# Refining a nanobody against ribosomal RNA small subunit methyltransferase A

The starting design is a nanobody that lies across a helical face of ribosomal RNA small subunit methyltransferase A, with CDR3 reaching onto neighbouring strands. All structures and binding outcomes here are computed, not measured.

Target sequence: MHKACKRFGQNFLVDHRIIDRIIATIAPKRDDNLLEIGPGQGAITLPLLDYVDQLNVIEIDRNLISILESLKHSNLIVHQGDVLKFDLNVVPIPIRVIGNLPYNISSHVLFYLLKNLNKIKDMTFMLQKEVVERIAANNGSKIYGRLSVMMQAFFDVQMIFIVPPESFNPAPRVESAVVHLKPLTQPKTKDIKILEKVVKLAFSQRRKTLKNCLKSILTQKQTNIDLSQRAEMLTIDNFITLTKDYEKQH

Starting nanobody: EVQLVESGGGLVQPGGSLRLSCAASGFTSDYPLMSWVRQAPGKGLEWIGRILLKGSTSYNPSLKSLVTISRDNSKNTLYLQMNSLRAEDTATYYCATFKFNPEEMTLTDYWGQGTTVTVSS

Predicted complex (target, then binder):
Amino acid sequence: MHKACKRFGQNFLVDHRIIDRIIATIAPKRDDNLLEIGPGQGAITLPLLDYVDQLNVIEIDRNLISILESLKHSNLIVHQGDVLKFDLNVVPIPIRVIGNLPYNISSHVLFYLLKNLNKIKDMTFMLQKEVVERIAANNGSKIYGRLSVMMQAFFDVQMIFIVPPESFNPAPRVESAVVHLKPLTQPKTKDIKILEKVVKLAFSQRRKTLKNCLKSILTQKQTNIDLSQRAEMLTIDNFITLTKDYEKQH
Amino acid sequence: EVQLVESGGGLVQPGGSLRLSCAASGFTSDYPLMSWVRQAPGKGLEWIGRILLKGSTSYNPSLKSLVTISRDNSKNTLYLQMNSLRAEDTATYYCATFKFNPEEMTLTDYWGQGTTVTVSS
């Protein structure tokens, strides 16, 4: 077995029961346009190849790329590189994205994919459980933040099942979870960049009110949202309203 | 409705062979990942192996030399071939699958009722 590289945050899925549950959750169809991010040693890659005509994978670790290419599977396309610099146009759209994402890059990958929302049919990820909890968090909780608002504004987010640490080699210190994200058919806003600007400022100082955090872009007179609140108390719809109020001024 | 029905169990002598069948119906999707699991009397569930749509298999390493899983997609039937049977292979044998419901976003397990194999002289 290839030794996990700590620099890349690698924990390899070795539990056959969990692999099978992931495949079932993906529910692959023959003509799906799949992209797997960080296939590792191919634990879910190999079963997926039994279902689909073509599978694209992207992997940064050259040793893992060598292993994947040694499988000599004609319908497996291996791309070497950083997913954040990958040109999604090389994969036929709409894309179904799959991955076991290490903690250190999971938020970056999610925001990268959000910027490419129009190309994505759905996403199935295995993440640290705490990351999934942040994505799905409701307003009023301590973990509710920028990731929660930005993902929920554009995706239907569902945790499907929890994965124990023992399912990996080496075992991580914490649980993982499988999450499904599907673009909303009626997104709460079309303006990803403007929402991101408002939300980033709103969460910039956790101890401060929205009045303080947003003072460079919006005043209380310009909105019906009570700016004496902190950002974590606002619903997704409240942030959409703030974004529309900001757009009216600029 | 997904239904799984096992058959082919019975009494067999040590060293004998047996082929179990699982008739599957009610699938409306293209991903019939199918597995075999057994439960010996008084024991927990033991995963035997699984087979994918195009016939790719994976087995429990402790059973790999003793069993072969195959499928006939034209009959929607899953098979478990067991050879060189021992008394410890006495168990109820189940076929199983998973189905994802995209509207509820739930993953459901489906099991047959099982077929009993008794290995005894």

Numbering runs sequentially along each chain, without an antibody scheme. The binder's L33, F98 and L107 rest on the target helix spanning H16 to T25, where binder R50 and D109 form salt bridges with D20 and R21, respectively. CDR2 covers target D50 and Y51, while CDR3 meets the strand residues Q158, I160, F161 and H180.

## Trial 1: Positions 31 and 109

The mutations are Y to F at position 31 and D to Y at position 109. Y31 lies against target A27 and Y51, and D109 pairs with target R21.

The prediction is a regression from the starting design, which remains the working design. Neither new ring finds a steady partner. Losing the salt bridge is a plausible cost, but it cannot be separated from losing the tyrosine's packing.

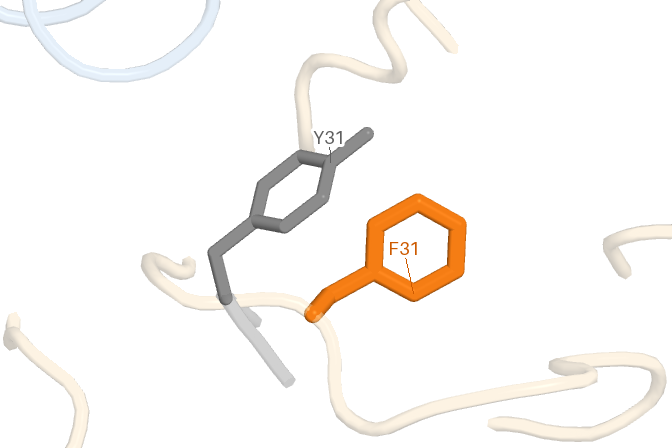
Y to F at position 31, with the old binder overlaid on the new pose: the old side chain is gray, the new one orange, and target residues, otherwise blue, are too distant to draw. The close-ups each come from a single predicted structure, whose polar contacts are dashed; some don't hold up in repeat predictions, and the text doesn't count them.

## Trial 2: Positions 54, 55 and 107

This trial combines K to Y at position 54, G to R at 55 and L to W at 107. K54 makes a backbone hydrogen bond to target D50, which G55 grazes, and L107 nestles against target R21, A24 and F161.

The variant is predicted to lose much of its affinity and is discarded. It has no reliable pose, so contacts cannot explain the loss. One possibility is that tryptophan fits the leucine's site poorly.

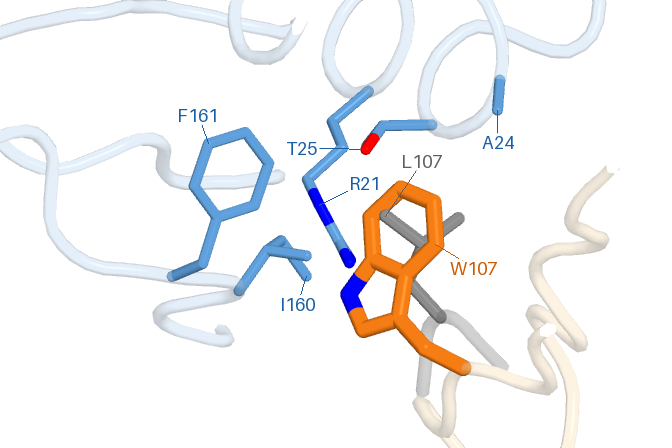
L to W at position 107, with target R21, A24, T25, I160 and F161.

## Trial 3: Positions 54 and 56

CDR2 receives K to R at position 54 and S to T at 56. Both old residues touch target D50, the serine only faintly.

In predicted binding, the advantage goes to the variant, which becomes the working design. R54 adds a hydrogen bond to the backbone of target D50 and a salt bridge with target D53, despite the like charge of target R30 nearby. T56 packs against D50 and hydrogen-bonds to it. The richer polar network probably explains the gain, though neither mutation is tested alone.

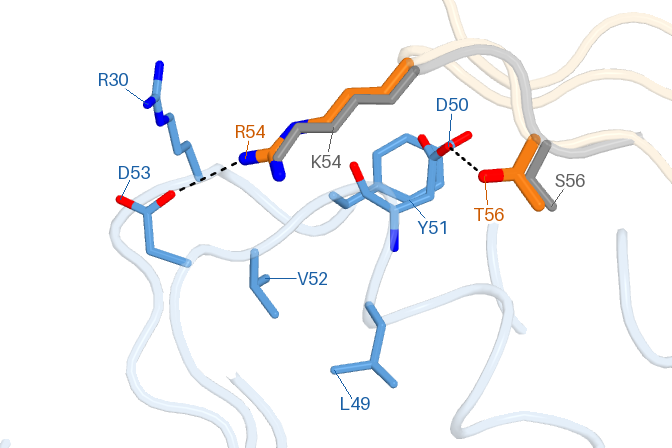
K to R at position 54 and S to T at 56, near target R30, D50 and D53.

## Trial 4: Positions 35, 58 and 107

Next come S to K at position 35, S to L at 58 and L to D at 107. S35 has no stable contact, S58 brushes target H16, and L107 sits against target R21, A24 and F161.

This binder is expected to bind far less avidly than the working design and is dropped. K35 finds no partner, and L58 leans on H16. D107 forms a salt bridge with R21 but leaves A24 and F161, while binder M105 loses target H180. A new charge pair may be poor compensation for nonpolar packing.

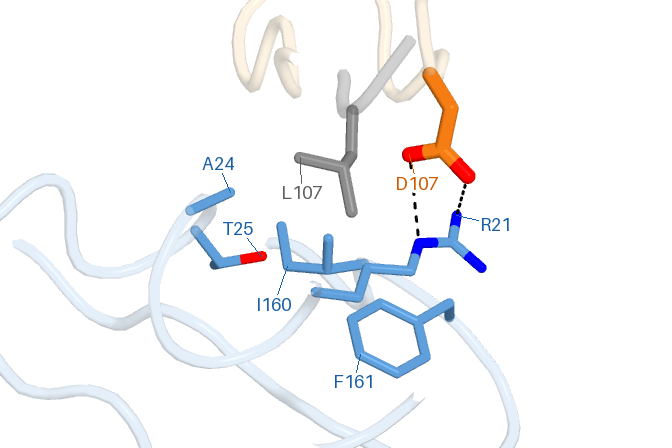
L to D at position 107, with target R21, A24 and F161.

## Trial 5: Position 32

The single mutation is P to M at position 32, where the CDR1 proline just reaches target Y51.

The prediction shows essentially no change, so the working design keeps proline. Methionine also only skims Y51, which may explain the tie. A new contact between binder W111 and target R17 brings no evident benefit.

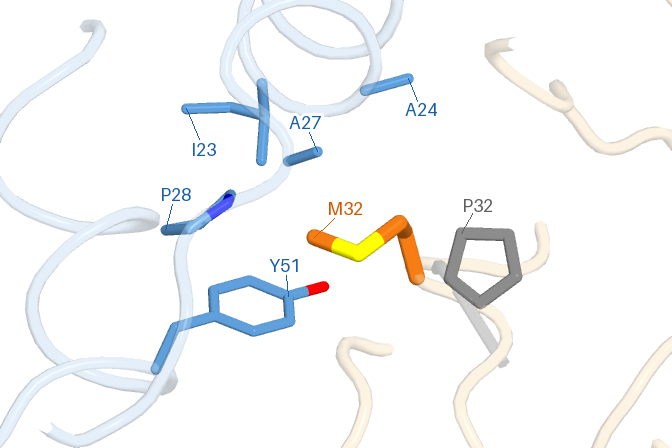
P to M at position 32, with target A27, P28 and Y51.

## Trial 6: Positions 53, 54 and 107

The mutations are L to A at position 53, R to D at 54 and L to A at 107. Binder L53 contacts target D50 and Y51, R54 engages target D50 and D53, and L107 spans target R21, A24 and F161.

The variant is predicted to lose affinity and is set aside. All three new residues make only glancing contacts, and binder T56 loses its hydrogen bonds to D50. The alanines probably leave packing gaps, and aspartate may be repelled by the acidic patch.

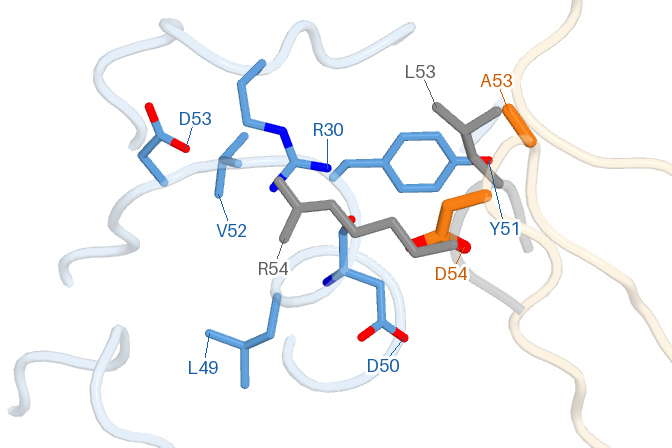
R to D at position 54 and L to A at 53, near target D50, Y51 and D53.

## Trial 7: Positions 52, 98 and 100

This trial makes L to V at position 52, F to R at 98 and F to Q at 100. L52 covers target P47, D50 and Y51; F98 covers target D20, R21 and A24; and F100 touches target T25 and I160.

Predicted binding favors the working design by a wide margin, so it stays. V52 no longer reaches P47, R98 puts positive charge beside R21, and Q100 trades its packing for a hydrogen bond to the T25 backbone. Lost nonpolar surface and repulsion may both contribute.

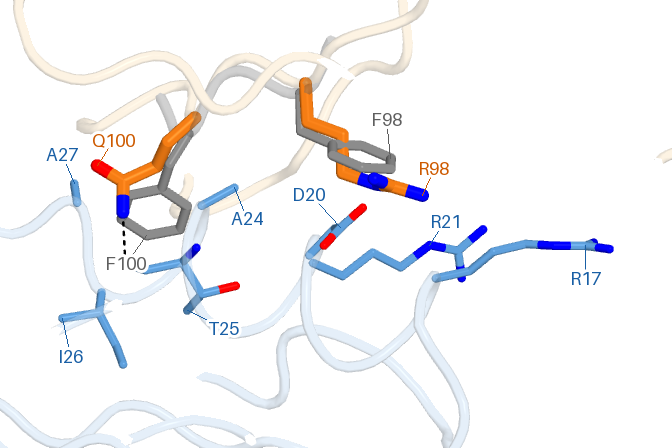
F to R at position 98 and F to Q at 100, along target D20, R21, A24 and T25.

## Trial 8: Positions 35, 54 and 107

Here S to H at position 35 joins R to K at 54 and L to M at 107. S35 lacks a steady partner, R54 bonds to target D50 and D53, and L107 contacts target R21, A24 and F161.

This binder is expected to bind much less avidly and is not kept. The pose shifts, with H35 grazing target H16 and D20. K54 lacks the salt bridge, and M107 misses F161, hinting that shape matters at 107 as well as hydrophobicity.

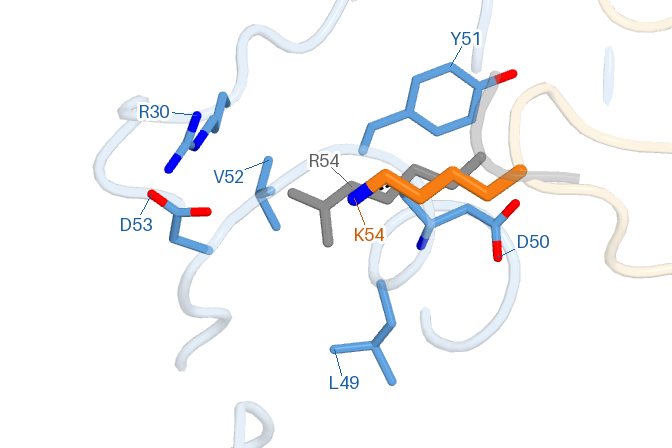
R to K at position 54, near target R30, D50 and D53.

## Trial 9: Position 107

The only mutation is L to R at position 107, replacing the side chain that links target R21 and A24 on the helix with F161 on a strand.

The computed result is a large regression, and leucine stays. No dependable pose emerges, but this time the loss traces to one position. A long, charged side chain probably suits neither the nonpolar site nor neighbouring R21.

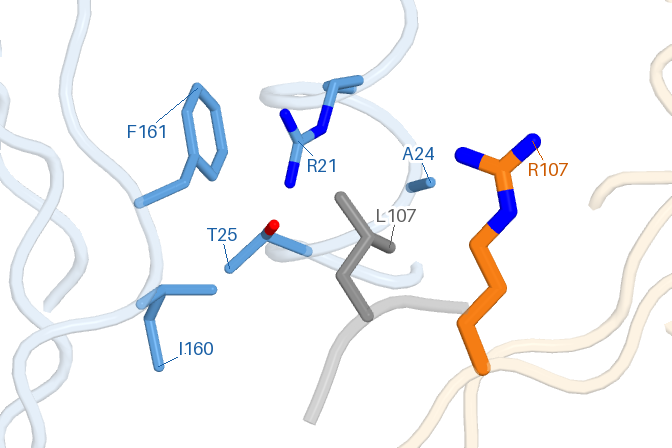
L to R at position 107, with target R21, A24, I160 and F161.

## Trial 10: Position 108

T to K at position 108 alters a CDR3 residue with no lasting target contact.

The variant is predicted to keep about the same affinity, and threonine is retained. Lysine makes no steady contact either, which likely explains why the charge is tolerated.

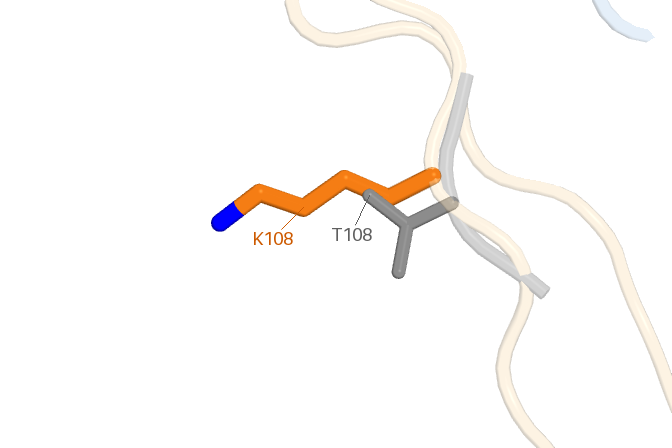
T to K at position 108, with no target residue near enough to draw.

## Trial 11: Position 105

The mutation is M to R at position 105. The methionine lies on the target's strands, against Q158, I160 and H180.

The predicted advantage lies with the variant, now the working design. R105 gives up I160 but forms a salt bridge with target D156 and hydrogen bonds to that residue's backbone and to H180. This surface appears to reward a long side chain able to donate hydrogen bonds.

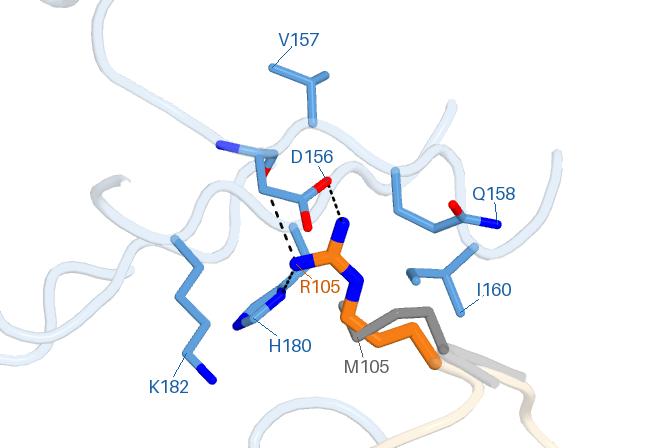
M to R at position 105, with target D156, Q158 and H180.

## Trial 12: Positions 32, 98 and 105

This trial combines P to M at position 32, F to Y at 98 and R to Q at 105. P32 skims target Y51, F98 now rests on target R17, D20, R21 and A24, and R105 engages target D156, Q158 and H180.

This binder is expected to bind far more avidly, and all three mutations are carried forward. M32 packs against target A27, P28 and Y51, with a backbone hydrogen bond to Y51. Y98 keeps the ring's contacts except R17. Q105 loses the salt bridge but hydrogen-bonds to the backbones of D156 and H180 and touches target K182.

Elsewhere, the binder's framework residues L45 and W47 meet R17, while CDR2 loses some contacts with target D50. No single mutation can take the credit. Since M32 alone was neutral in trial 5, its new packing probably depends on the other changes.

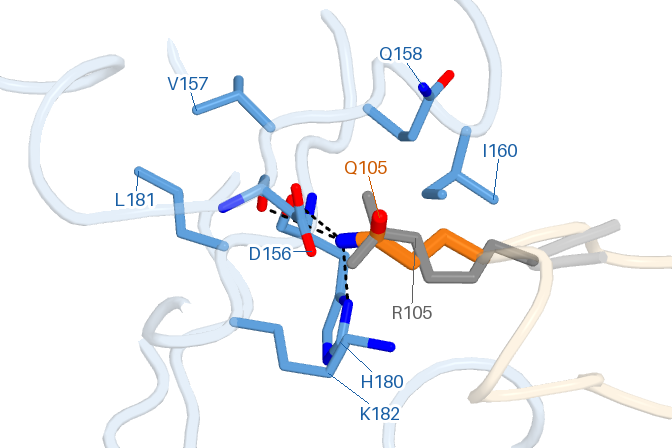
R to Q at position 105, with target D156, Q158, H180 and K182.

## Trial 13: Positions 33, 104 and 109

The mutations are L to V at position 33, E to S at 104 and D to Q at 109. L33 touches target D20 and I23, E104 brushes target Q158, and D109 pairs with target R21.

The prediction is a regression, so the working design stands. V33 keeps both contacts, whereas S104 and Q109 have no steady partners. The broken salt bridge is the likeliest cause.

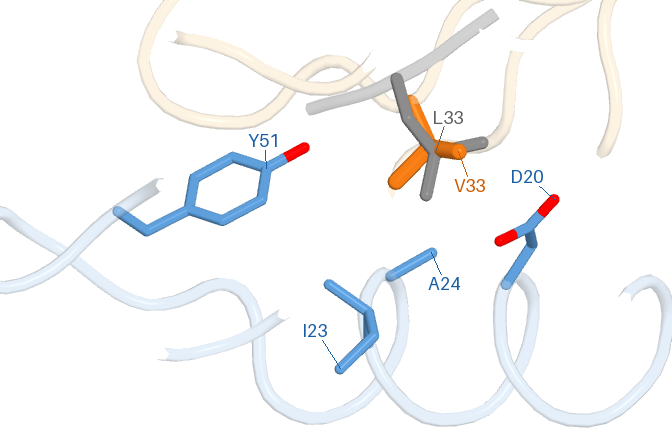
L to V at position 33, with target D20, I23, A24 and Y51.

## Trial 14: Positions 33, 50 and 56

This trial makes L to N at position 33, R to Y at 50 and T to K at 56. L33 rests on target D20 and I23, binder R50 bonds to target H16 and D20, and T56 hydrogen-bonds to target D50.

The variant is predicted to lose affinity and is discarded. N33 hydrogen-bonds to target Y51, while binder Y50 and K56 both engage target D50, the lysine through a salt bridge. These gains apparently cannot replace the D20 salt bridge and the packing on I23.

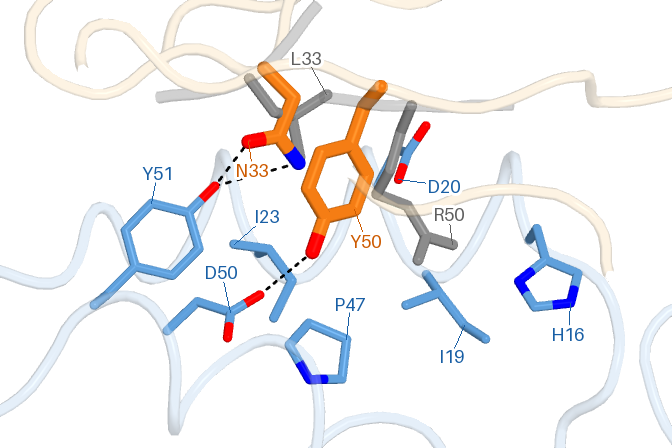
R to Y at position 50 and L to N at 33, with target H16, D20, I23, D50 and Y51.

## Trial 15: Position 109

D to Q at position 109 is now made alone, removing the charge that pairs with target R21.

In predicted binding, the working design has the advantage and is retained. Q109 makes no stable contact, and the hydrogen bonds from binder W47 to target D20 and from binder R50 to target H16 disappear. This mutation could therefore account for the loss in trial 13, and it suggests that the salt bridge helps seat the binder on the helix.

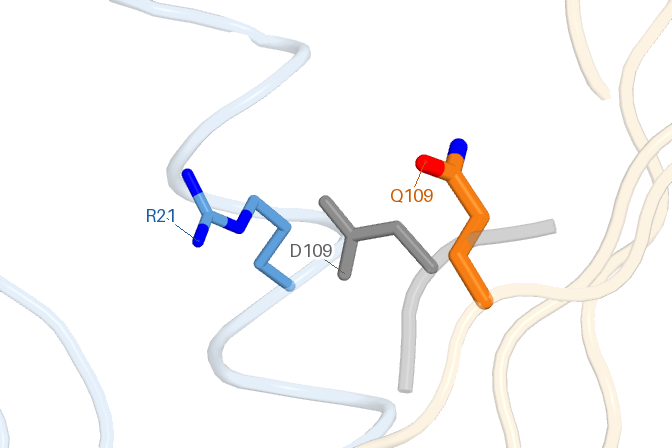
D to Q at position 109, beside target R21.

## The final design and what the target wants

The best design comes from trial 12 and is predicted to bind far better than the start, with a confidently modelled interface. It carries P to M at position 32, K to R at 54, S to T at 56, F to Y at 98 and M to Q at 105.

Final sequence: EVQLVESGGGLVQPGGSLRLSCAASGFTSDYMLMSWVRQAPGKGLEWIGRILLRGTTSYNPSLKSLVTISRDNSKNTLYLQMNSLRAEDTATYYCATYKFNPEEQTLTDYWGQGTTVTVSS

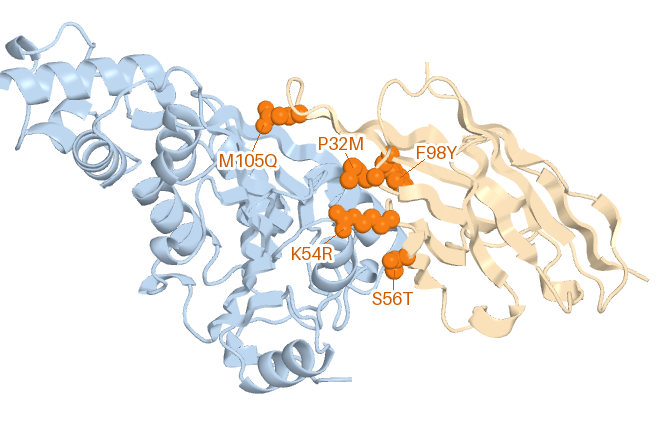
The final complex, with the target pale blue, the binder pale orange and side chains that differ from the start as orange spheres.

The predictions favor a nonpolar core on the target helix, edged by polar partners. Single mutations give the firmest evidence: leucine at binder position 107 against target A24 and F161, aspartate at 109 opposite target R21, and a hydrogen-bonding side chain at 105 near target D156 and H180.

Combined mutations suggest keeping aromatic rings at binder positions 98 and 100, leucines at 33, 52 and 53, and arginine at 50 facing target D20. They also favor binder R54 with T56 beside target D50, and M32 in the company of Y98 and Q105.

The predictions argue against replacing L107, neutralizing D109, placing positive charge beside target R21 or negative charge beside target D50, and trading core packing for isolated polar contacts.